User: The target is a bacterial antibiotic biosynthesis monooxygenase: MFARVLCGKVKPGMWDDYERYYNEKVVPPTQKMKGFQERRLLRSLDNPDEGISISVWKTREDLENYVRSIERQGIVLEGEKLFAGEYSVRDFEIKISTVHIGLF

The starting design is an 88-residue minibinder: MNVSEEEALRIAEELRELALPKSYESAVKYLRKAIKDSGSSDIDEIEDAFDRSYFIKGLLSEAAEALVLLTLARIKEVLEARAKGLSA

A model of the two together, with the target as the first chain:
Amino acid sequence: MFARVLCGKVKPGMWDDYERYYNEKVVPPTQKMKGFQERRLLRSLDNPDEGISISVWKTREDLENYVRSIERQGIVLEGEKLFAGEYSVRDFEIKISTVHIGLF
Amino acid sequence: MNVSEEEALRIAEELRELALPKSYESAVKYLRKAIKDSGSSDIDEIEDAFDRSYFIKGLLSEAAEALVLLTLARIKEVLEARAKGLSA
């Protein structure tokens, strides 16, 4: 599995707007894409304007198809209006992934 | 399918409002560079030059990259419509 990790700062006072935008405009189209596995939006506890967006894809090809998709381009362009500056994006292969198993 | 630099930049300008001014200026810069580096007016060769030179090197912001990719997709739509005799 493969992760795309975006790290940046949201404009001061706009975190609620960014979270709403992310939940309403970013999440739904990616839920329907081939190979999509999960998405997380993280807010830094140390620097409250900082955030991390993580998307996880089954294969490298699925991630690359997302990156080139029209949907992704629209997501990125609308989202940049809420950032206070430059942000970074890096791609990773997930080597280890675990979840909490609920027992009965 | 072929596109002039002038027409490619005109199409990029139609998409200008999708991006912040800095991201638009960067997208135009790298679209020009992809055209020059390809040495071609063929849209597929221009796209290949962009992909090899700028994605791999990480030279663009995500937003500038997104605008270049939308511009290339729009160019393909315009060229396809022209080939079918539709309005450009």
């Amino acid at each position: 599995m493969f992760a795309r990790v975006l790290c940046g700062k949201v404009k001061p006072g706009m975190w609620d707007d960014y979270e709403r935008y992310y939940n309403e405009k970013v999440v739904p189209p990616t839920q329907k894409m081939k190979g999509f596995q999960e998405r997380r939006l993280l807010r830094s506890l140390d620097n409250p304007d900082e955030g991390i967006s993580i998307s996880v894809w089954k294969t490298r090809e699925d991630l690359e198809n997302y990156v080139r998709s029209i949907e992704r381009q629209g997501i990125v362009l609308e989202g940049e209006k809420l950032f206070a500056g430059e942000y970074s994006v890096r791609d990773f292969e997930i080597k280890i992934s675990t979840v909490h198993i609920g027992l009965f | 399918m072929n596109v002039s630099e002038e027409e490619a930049l005109r199409i990029a300008e139609e998409l200008r409002e999708l991006a912040l001014p800095k991201s638009y200026e960067s997208a135009v810069k790298y679209l020009r560079k992809a055209i020059k580096d390809s040495g071609s007016s063929d849209i597929d060769e221009i796209e290949d030059a962009f992909d090899r030179s700028y994605f791999i090197k990480g030279l663009l912001s995500e937003a500038a990259e997104a605008l270049v990719l939308l511009t290339l997709a729009r160019i393909k739509e315009v060229l396809e419509a022209r080939a079918k005799g539709l309005s450009a």

Where do they meet?

Reply: The site spans the target's helical residues V67, R68, I70, R72, Q73, V76, L77 and E80, strand residues R4 and V89, and loop residue Y87. The binder mainly presents helix 4. Every structure and binding outcome here is predicted, and none is measured. Mutated positions are the binder's, and the residues they contact are the target's.

User: What does the first trial, E to S at position 17 with I to Y at position 56, do?

Reply: E17 in helix 1 grazes K81, and I56 in helix 3 has no lasting contact. The pair ranks level with the start, which remains the current lead. S17 still grazes K81, and Y56 hydrogen-bonds to R4 and D91 without evident benefit.

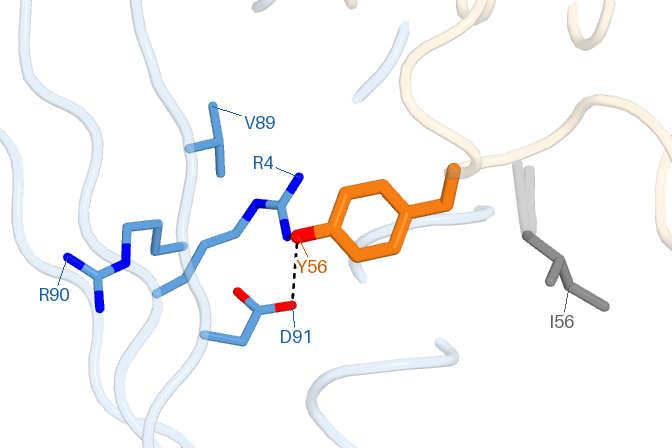
I to Y at position 56 near R4 and D91, with the old side chain gray, the new orange and target residues blue. Only one of the repeated predictions is pictured each time, with dashes for its possible hydrogen bonds; the description keeps to bonds found in a majority of the models.

User: And E to S at position 17 with A to G at position 66?

Reply: A66, in helix 4, nestles against Q73, V76 and L77. The changes are predicted to destabilize the complex greatly, leaving no reliable pose. S17 was just tolerated, so glycine is the likelier cause: it removes a packing methyl and loosens helices.

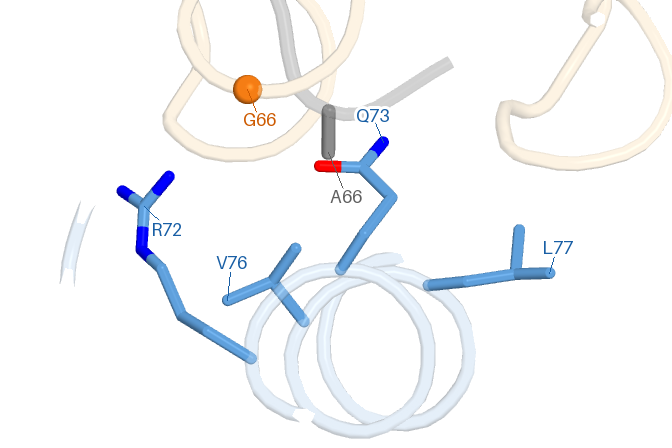
A to G at position 66 near Q73, V76 and L77.

User: What about L to E at position 18 and L to F at position 59?

Reply: L18 brushes L77 and K81, while loop residue L59 has no steady partner. The ranking hardly moves. E18 skims L77 and F59 skims R90, so both seem peripheral.

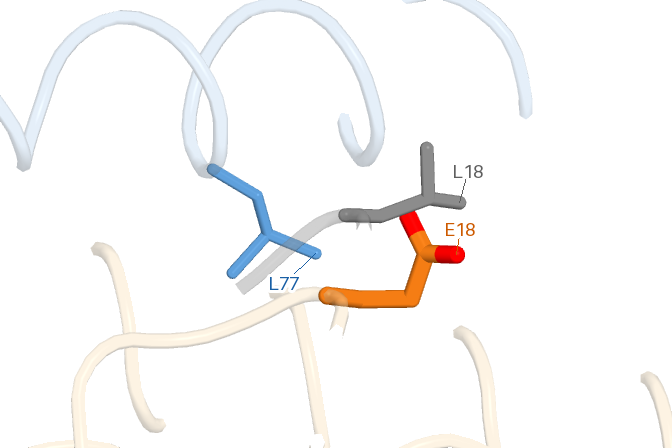
L to E at position 18 near L77.

User: Next, E to M at position 17 and E to Y at position 62?

Reply: Unlike the marginal E17, helix 4's E62 forms salt bridges with R4 and R72 and rests on Y87 and V89. This trial ranks worse. M17 has no lasting contact, and Y62 keeps the packing but engages neither arginine, a plausible cost.

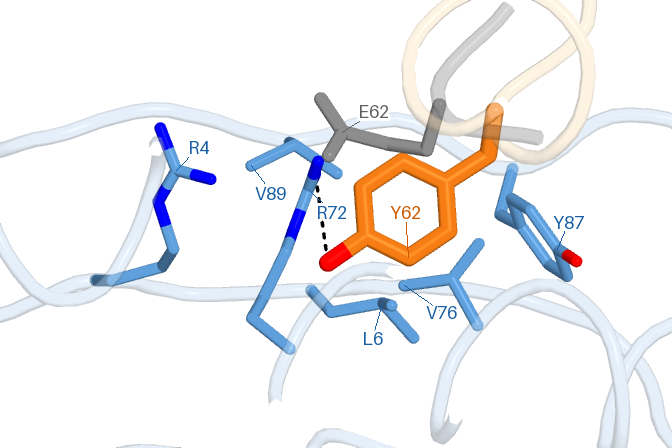
E to Y at position 62 near R4, R72, Y87 and V89.

User: How about L to M at position 20, E to K at position 62 and A to S at position 63?

Reply: Loop residue L20 lies against E80 and K81, its backbone hydrogen-bonding to E80. E62 pairs with the arginines, and A63 touches E80. The set is computed to be unfavorable. M20 loses K81, S63 adds a hydrogen bond to E80, and K62 loses both salt bridges. Lysine probably suits that positive patch poorly.

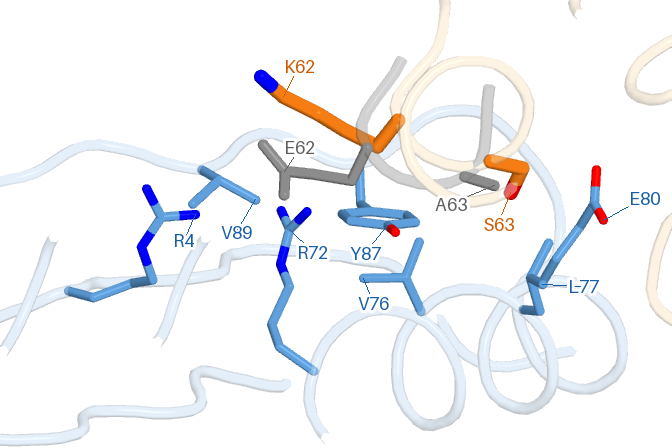
E to K at position 62 and A to S at position 63 near R4, R72 and E80.

User: Take E to D at position 62, A to E at position 66 and L to F at position 69.

Reply: In helix 4, E62 holds the arginines, A66 meets Q73, V76 and L77, and L69 leans on Q73. The result ranks far worse, with no dependable pose. Burying glutamate against valine and leucine may be responsible, though no mutation is isolated.

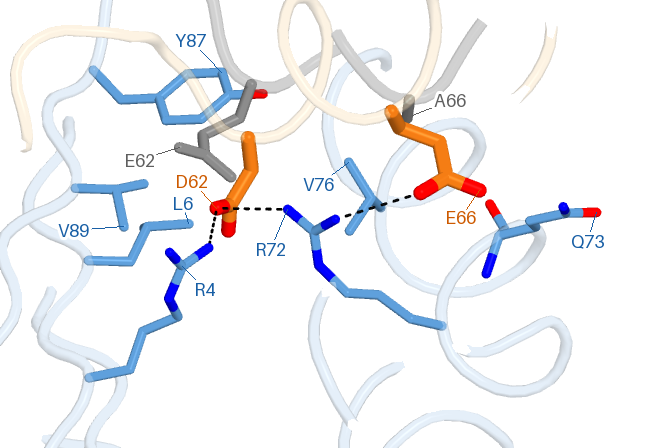
E to D at position 62 and A to E at position 66 near R4, R72 and V76.

User: And V to I at position 3, K to L at position 33 and E to Q at position 62?

Reply: V3 and K33 lack steady contacts, while E62 has its two salt bridges. This design ranks better and becomes the current lead, carrying all three forward. I3 and L33 stay off the interface. Q62 hydrogen-bonds to R72 and retains Y87 and V89, so a neutral polar group apparently suffices, although the credit cannot be divided.

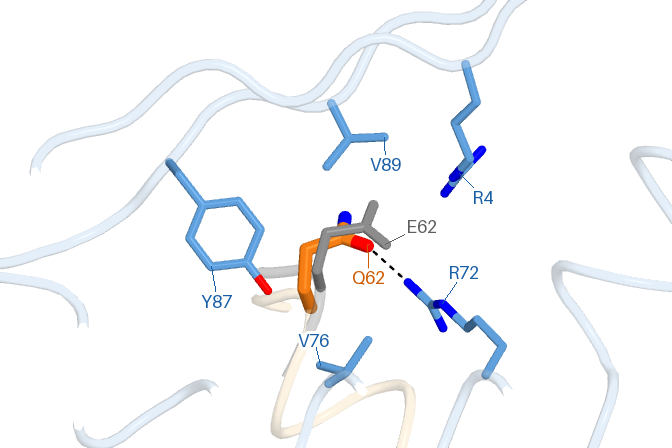
E to Q at position 62 near R72, Y87 and V89.

User: What of L to R at position 18 and D to E at position 51?

Reply: L18 grazes L77, and D51 in helix 3 forms a salt bridge with R68. The pair is computed to be neutral and is not kept. R18 only brushes G74, L77, E78 and K81, and E51 preserves the bridge, suggesting either acid serves.

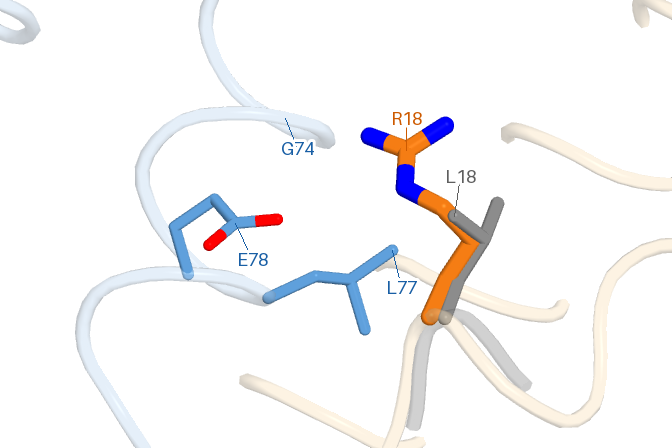
L to R at position 18 near G74, L77 and E78.

User: Now L to R at position 20, again with D to E at position 51?

Reply: L20 holds E80 through backbone and side chain, and D51 pairs with R68. These mutations are predicted to destabilize the complex. Yet E51 keeps its bridge, and R20 adds a salt bridge to E80 and hydrogen bonds to the E80 and F83 backbones. The earlier tolerance of E51 points toward R20, but the contacts do not explain the loss.

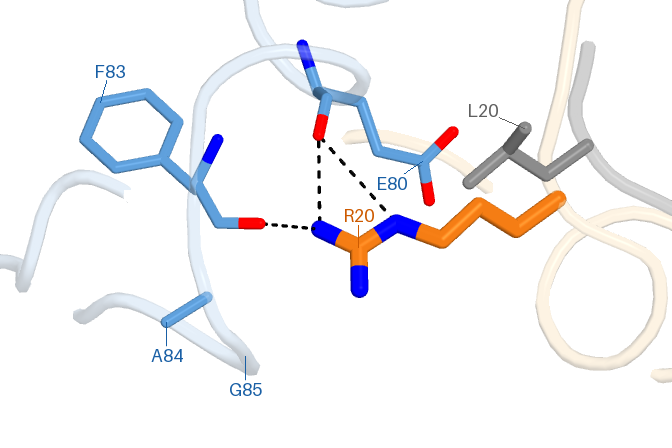
L to R at position 20 near E80 and F83.

User: What happens with L to R at position 18 and A to I at position 63?

Reply: L18 skims L77, and A63 sits against E80. The combination is computed to be highly unfavorable, and no trustworthy pose emerges. Since R18 was tolerated before, branched isoleucine probably crowds the space at 63.

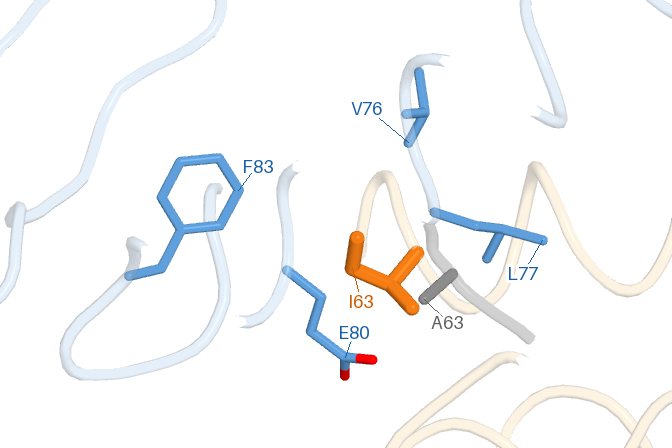
A to I at position 63 near V76, L77 and E80.

User: And R to K at position 10 with I to Y at position 56?

Reply: Neither old residue steadily touches the target. The pair is predicted to stabilize the complex, and both join the current lead. K10 stays clear, while Y56 packs and hydrogen-bonds with E64. The binder's E47 and L69 also gain contact with R68. Y56 had other partners and no evident benefit earlier, so its role is uncertain.

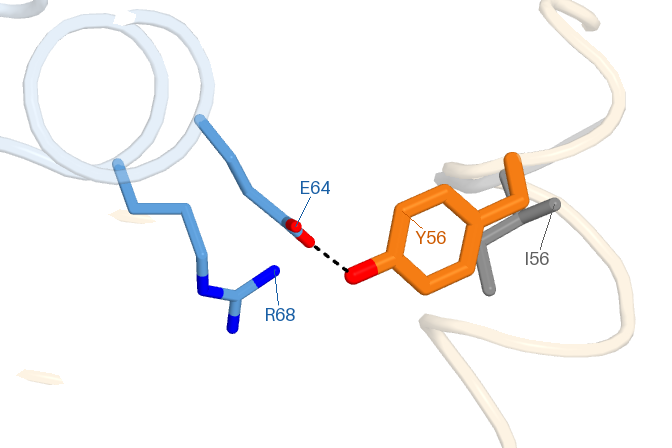
I to Y at position 56 near E64 and R68.

User: Then Q to R at position 62 and L to Q at position 70?

Reply: Q62 hydrogen-bonds to R72, and the binder's L70 lies on the target's I70 and Q73. Against the current lead, this ranks worse. R62 reaches the Y87 backbone but puts positive charge beside R72, and Q70 loses the hydrophobic contact with I70. Either could hurt.

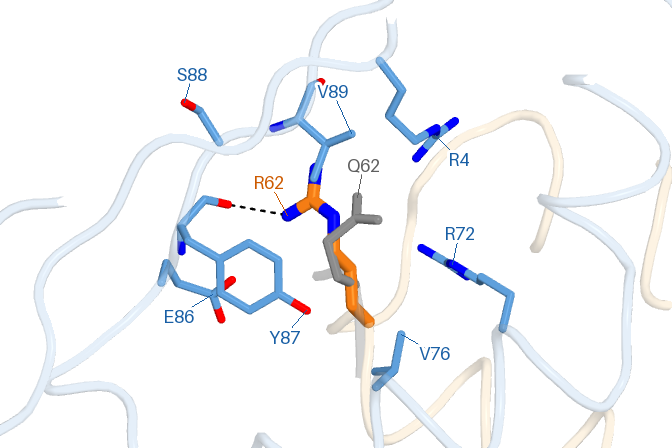
Q to R at position 62 near R72 and Y87.

User: How do F to L at position 55 and L to A at position 69 fare?

Reply: F55 in helix 3 covers V67 and R68, and L69 touches R68 and Q73. The prediction is a large destabilization. L55 loses steady contact and A69 keeps only Q73. Salt bridges from the binder's E47 and D51 to R68, and from E65 to R72, vanish. The larger side chains may hold this region in place.

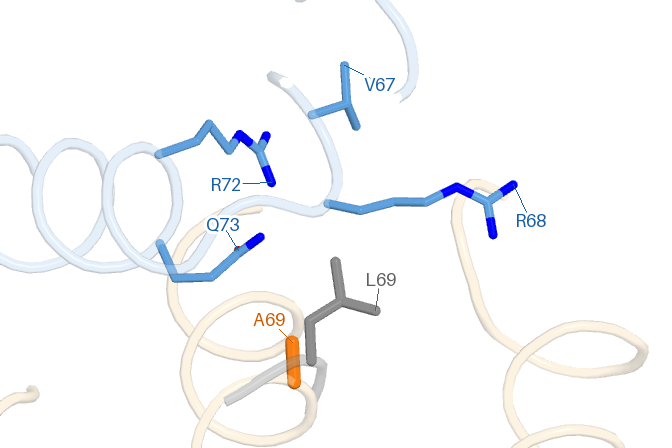
L to A at position 69 near R68 and Q73.

User: What about A to I at position 12 and R to E at position 52?

Reply: Neither A12 in helix 1 nor R52 in helix 3 has a lasting contact. The trial is computed to be favorable, so the current lead takes both. The new residues also stay off the target, leaving the gain unexplained by contacts.

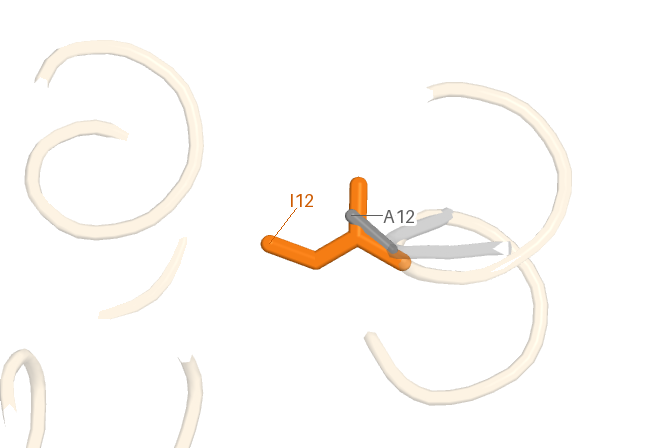
A to I at position 12, with no target residue close enough to draw.

User: And D to L at position 51 with Q to T at position 62?

Reply: D51 pairs with R68, and Q62 now hydrogen-bonds to both R4 and R72. This ranks far worse. L51 merely grazes R68, and T62 packs against V76, Y87 and V89 without bonding either arginine. The binder's E47 bridge and L20 backbone bond also go. Leaving three arginines short of polar partners is the likely cost.

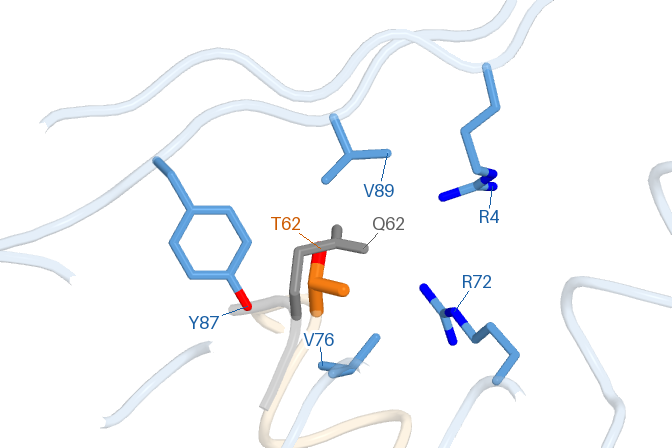
Q to T at position 62 near R4, R72, Y87 and V89.

User: What comes of E to S at position 17 and S to N at position 53?

Reply: Neither residue steadily contacts the target here. The ranking is essentially unchanged, and the current lead stands. The replacements find no partners either, which probably explains it.

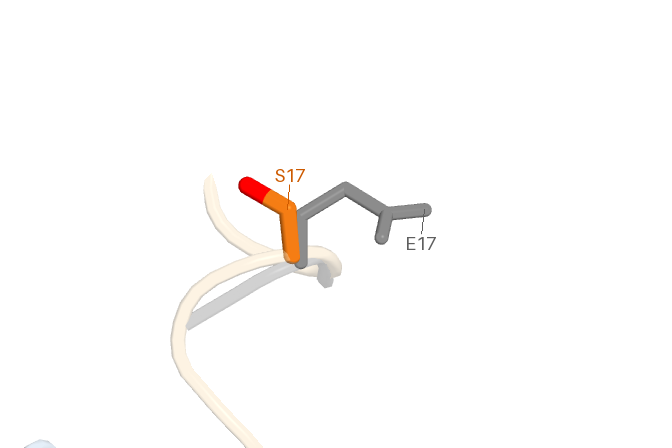
E to S at position 17, with no target residue in drawing range.

User: Consider L to R at position 20, S to Y at position 61 and A to E at position 66.

Reply: L20 holds E80, loop residue S61 has no steady contact, and A66 fits against Q73, V76 and L77. The set is computed to be strongly unfavorable, with no credible pose. R20 retained a pose earlier, whereas both designs with E66 lose it, suggesting a poorly accommodated charge, though Y61 may contribute.

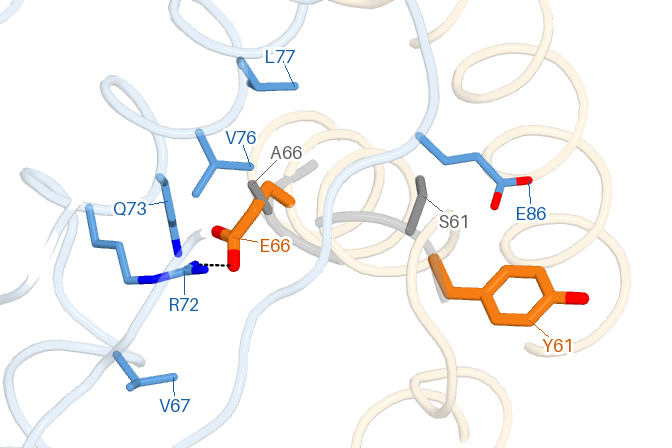
A to E at position 66 and S to Y at position 61 near Q73, V76, L77 and E86.

User: And L to T at position 20 with A to P at position 63?

Reply: Both old residues touch E80, L20 also through its backbone. The pair ranks worse. T20 hydrogen-bonds to E80, but the backbone bond is gone. P63 contacts V76 and E80, yet proline may distort the start of helix 4.

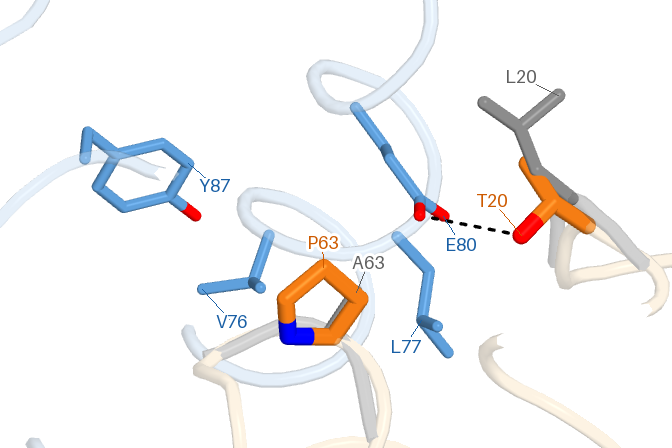
A to P at position 63 and L to T at position 20 near V76 and E80.

User: Which design is best overall?

Reply: The one carrying I3, K10, I12, L33, E52, Y56 and Q62 ranks far better than the start, with a confidently predicted interface: MNISEEEALKIIEELRELALPKSYESAVKYLRLAIKDSGSSDIDEIEDAFDESYFYKGLLSQAAEALVLLTLARIKEVLEARAKGLSA

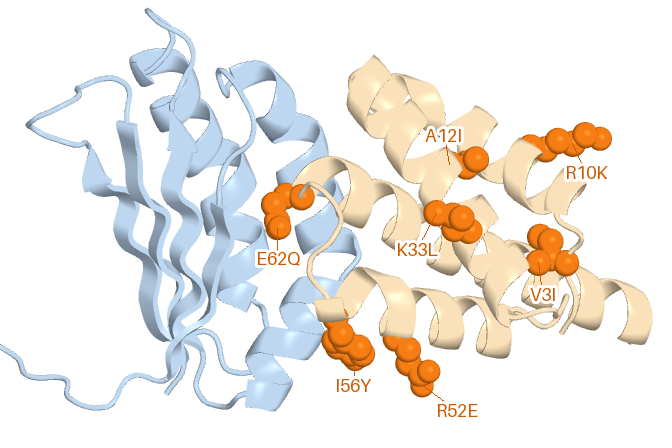
The final complex, with the target pale blue, the binder pale orange and changed side chains as orange spheres.

User: What does this target want from a binder?

Reply: The predictions favor a close-fitting helix 4, with alanine at 63 against E80 and at 66 against Q73, V76 and L77. Leucines at 67, 69 and 70 and phenylalanine at 55 extend the packing, while the binder's L20 and S23 hold E80. The target's arginines suit acids at 47, 51 and 65, and glutamine or glutamate at 62.

They disfavor designs with glycine or glutamate at 66, isoleucine or proline at 63, positive charge at 62, smaller side chains at 55 and 69 together, or replacements for L20. These preferences are inferred from combined mutations, and extra polar contacts alone do not ensure a better ranking.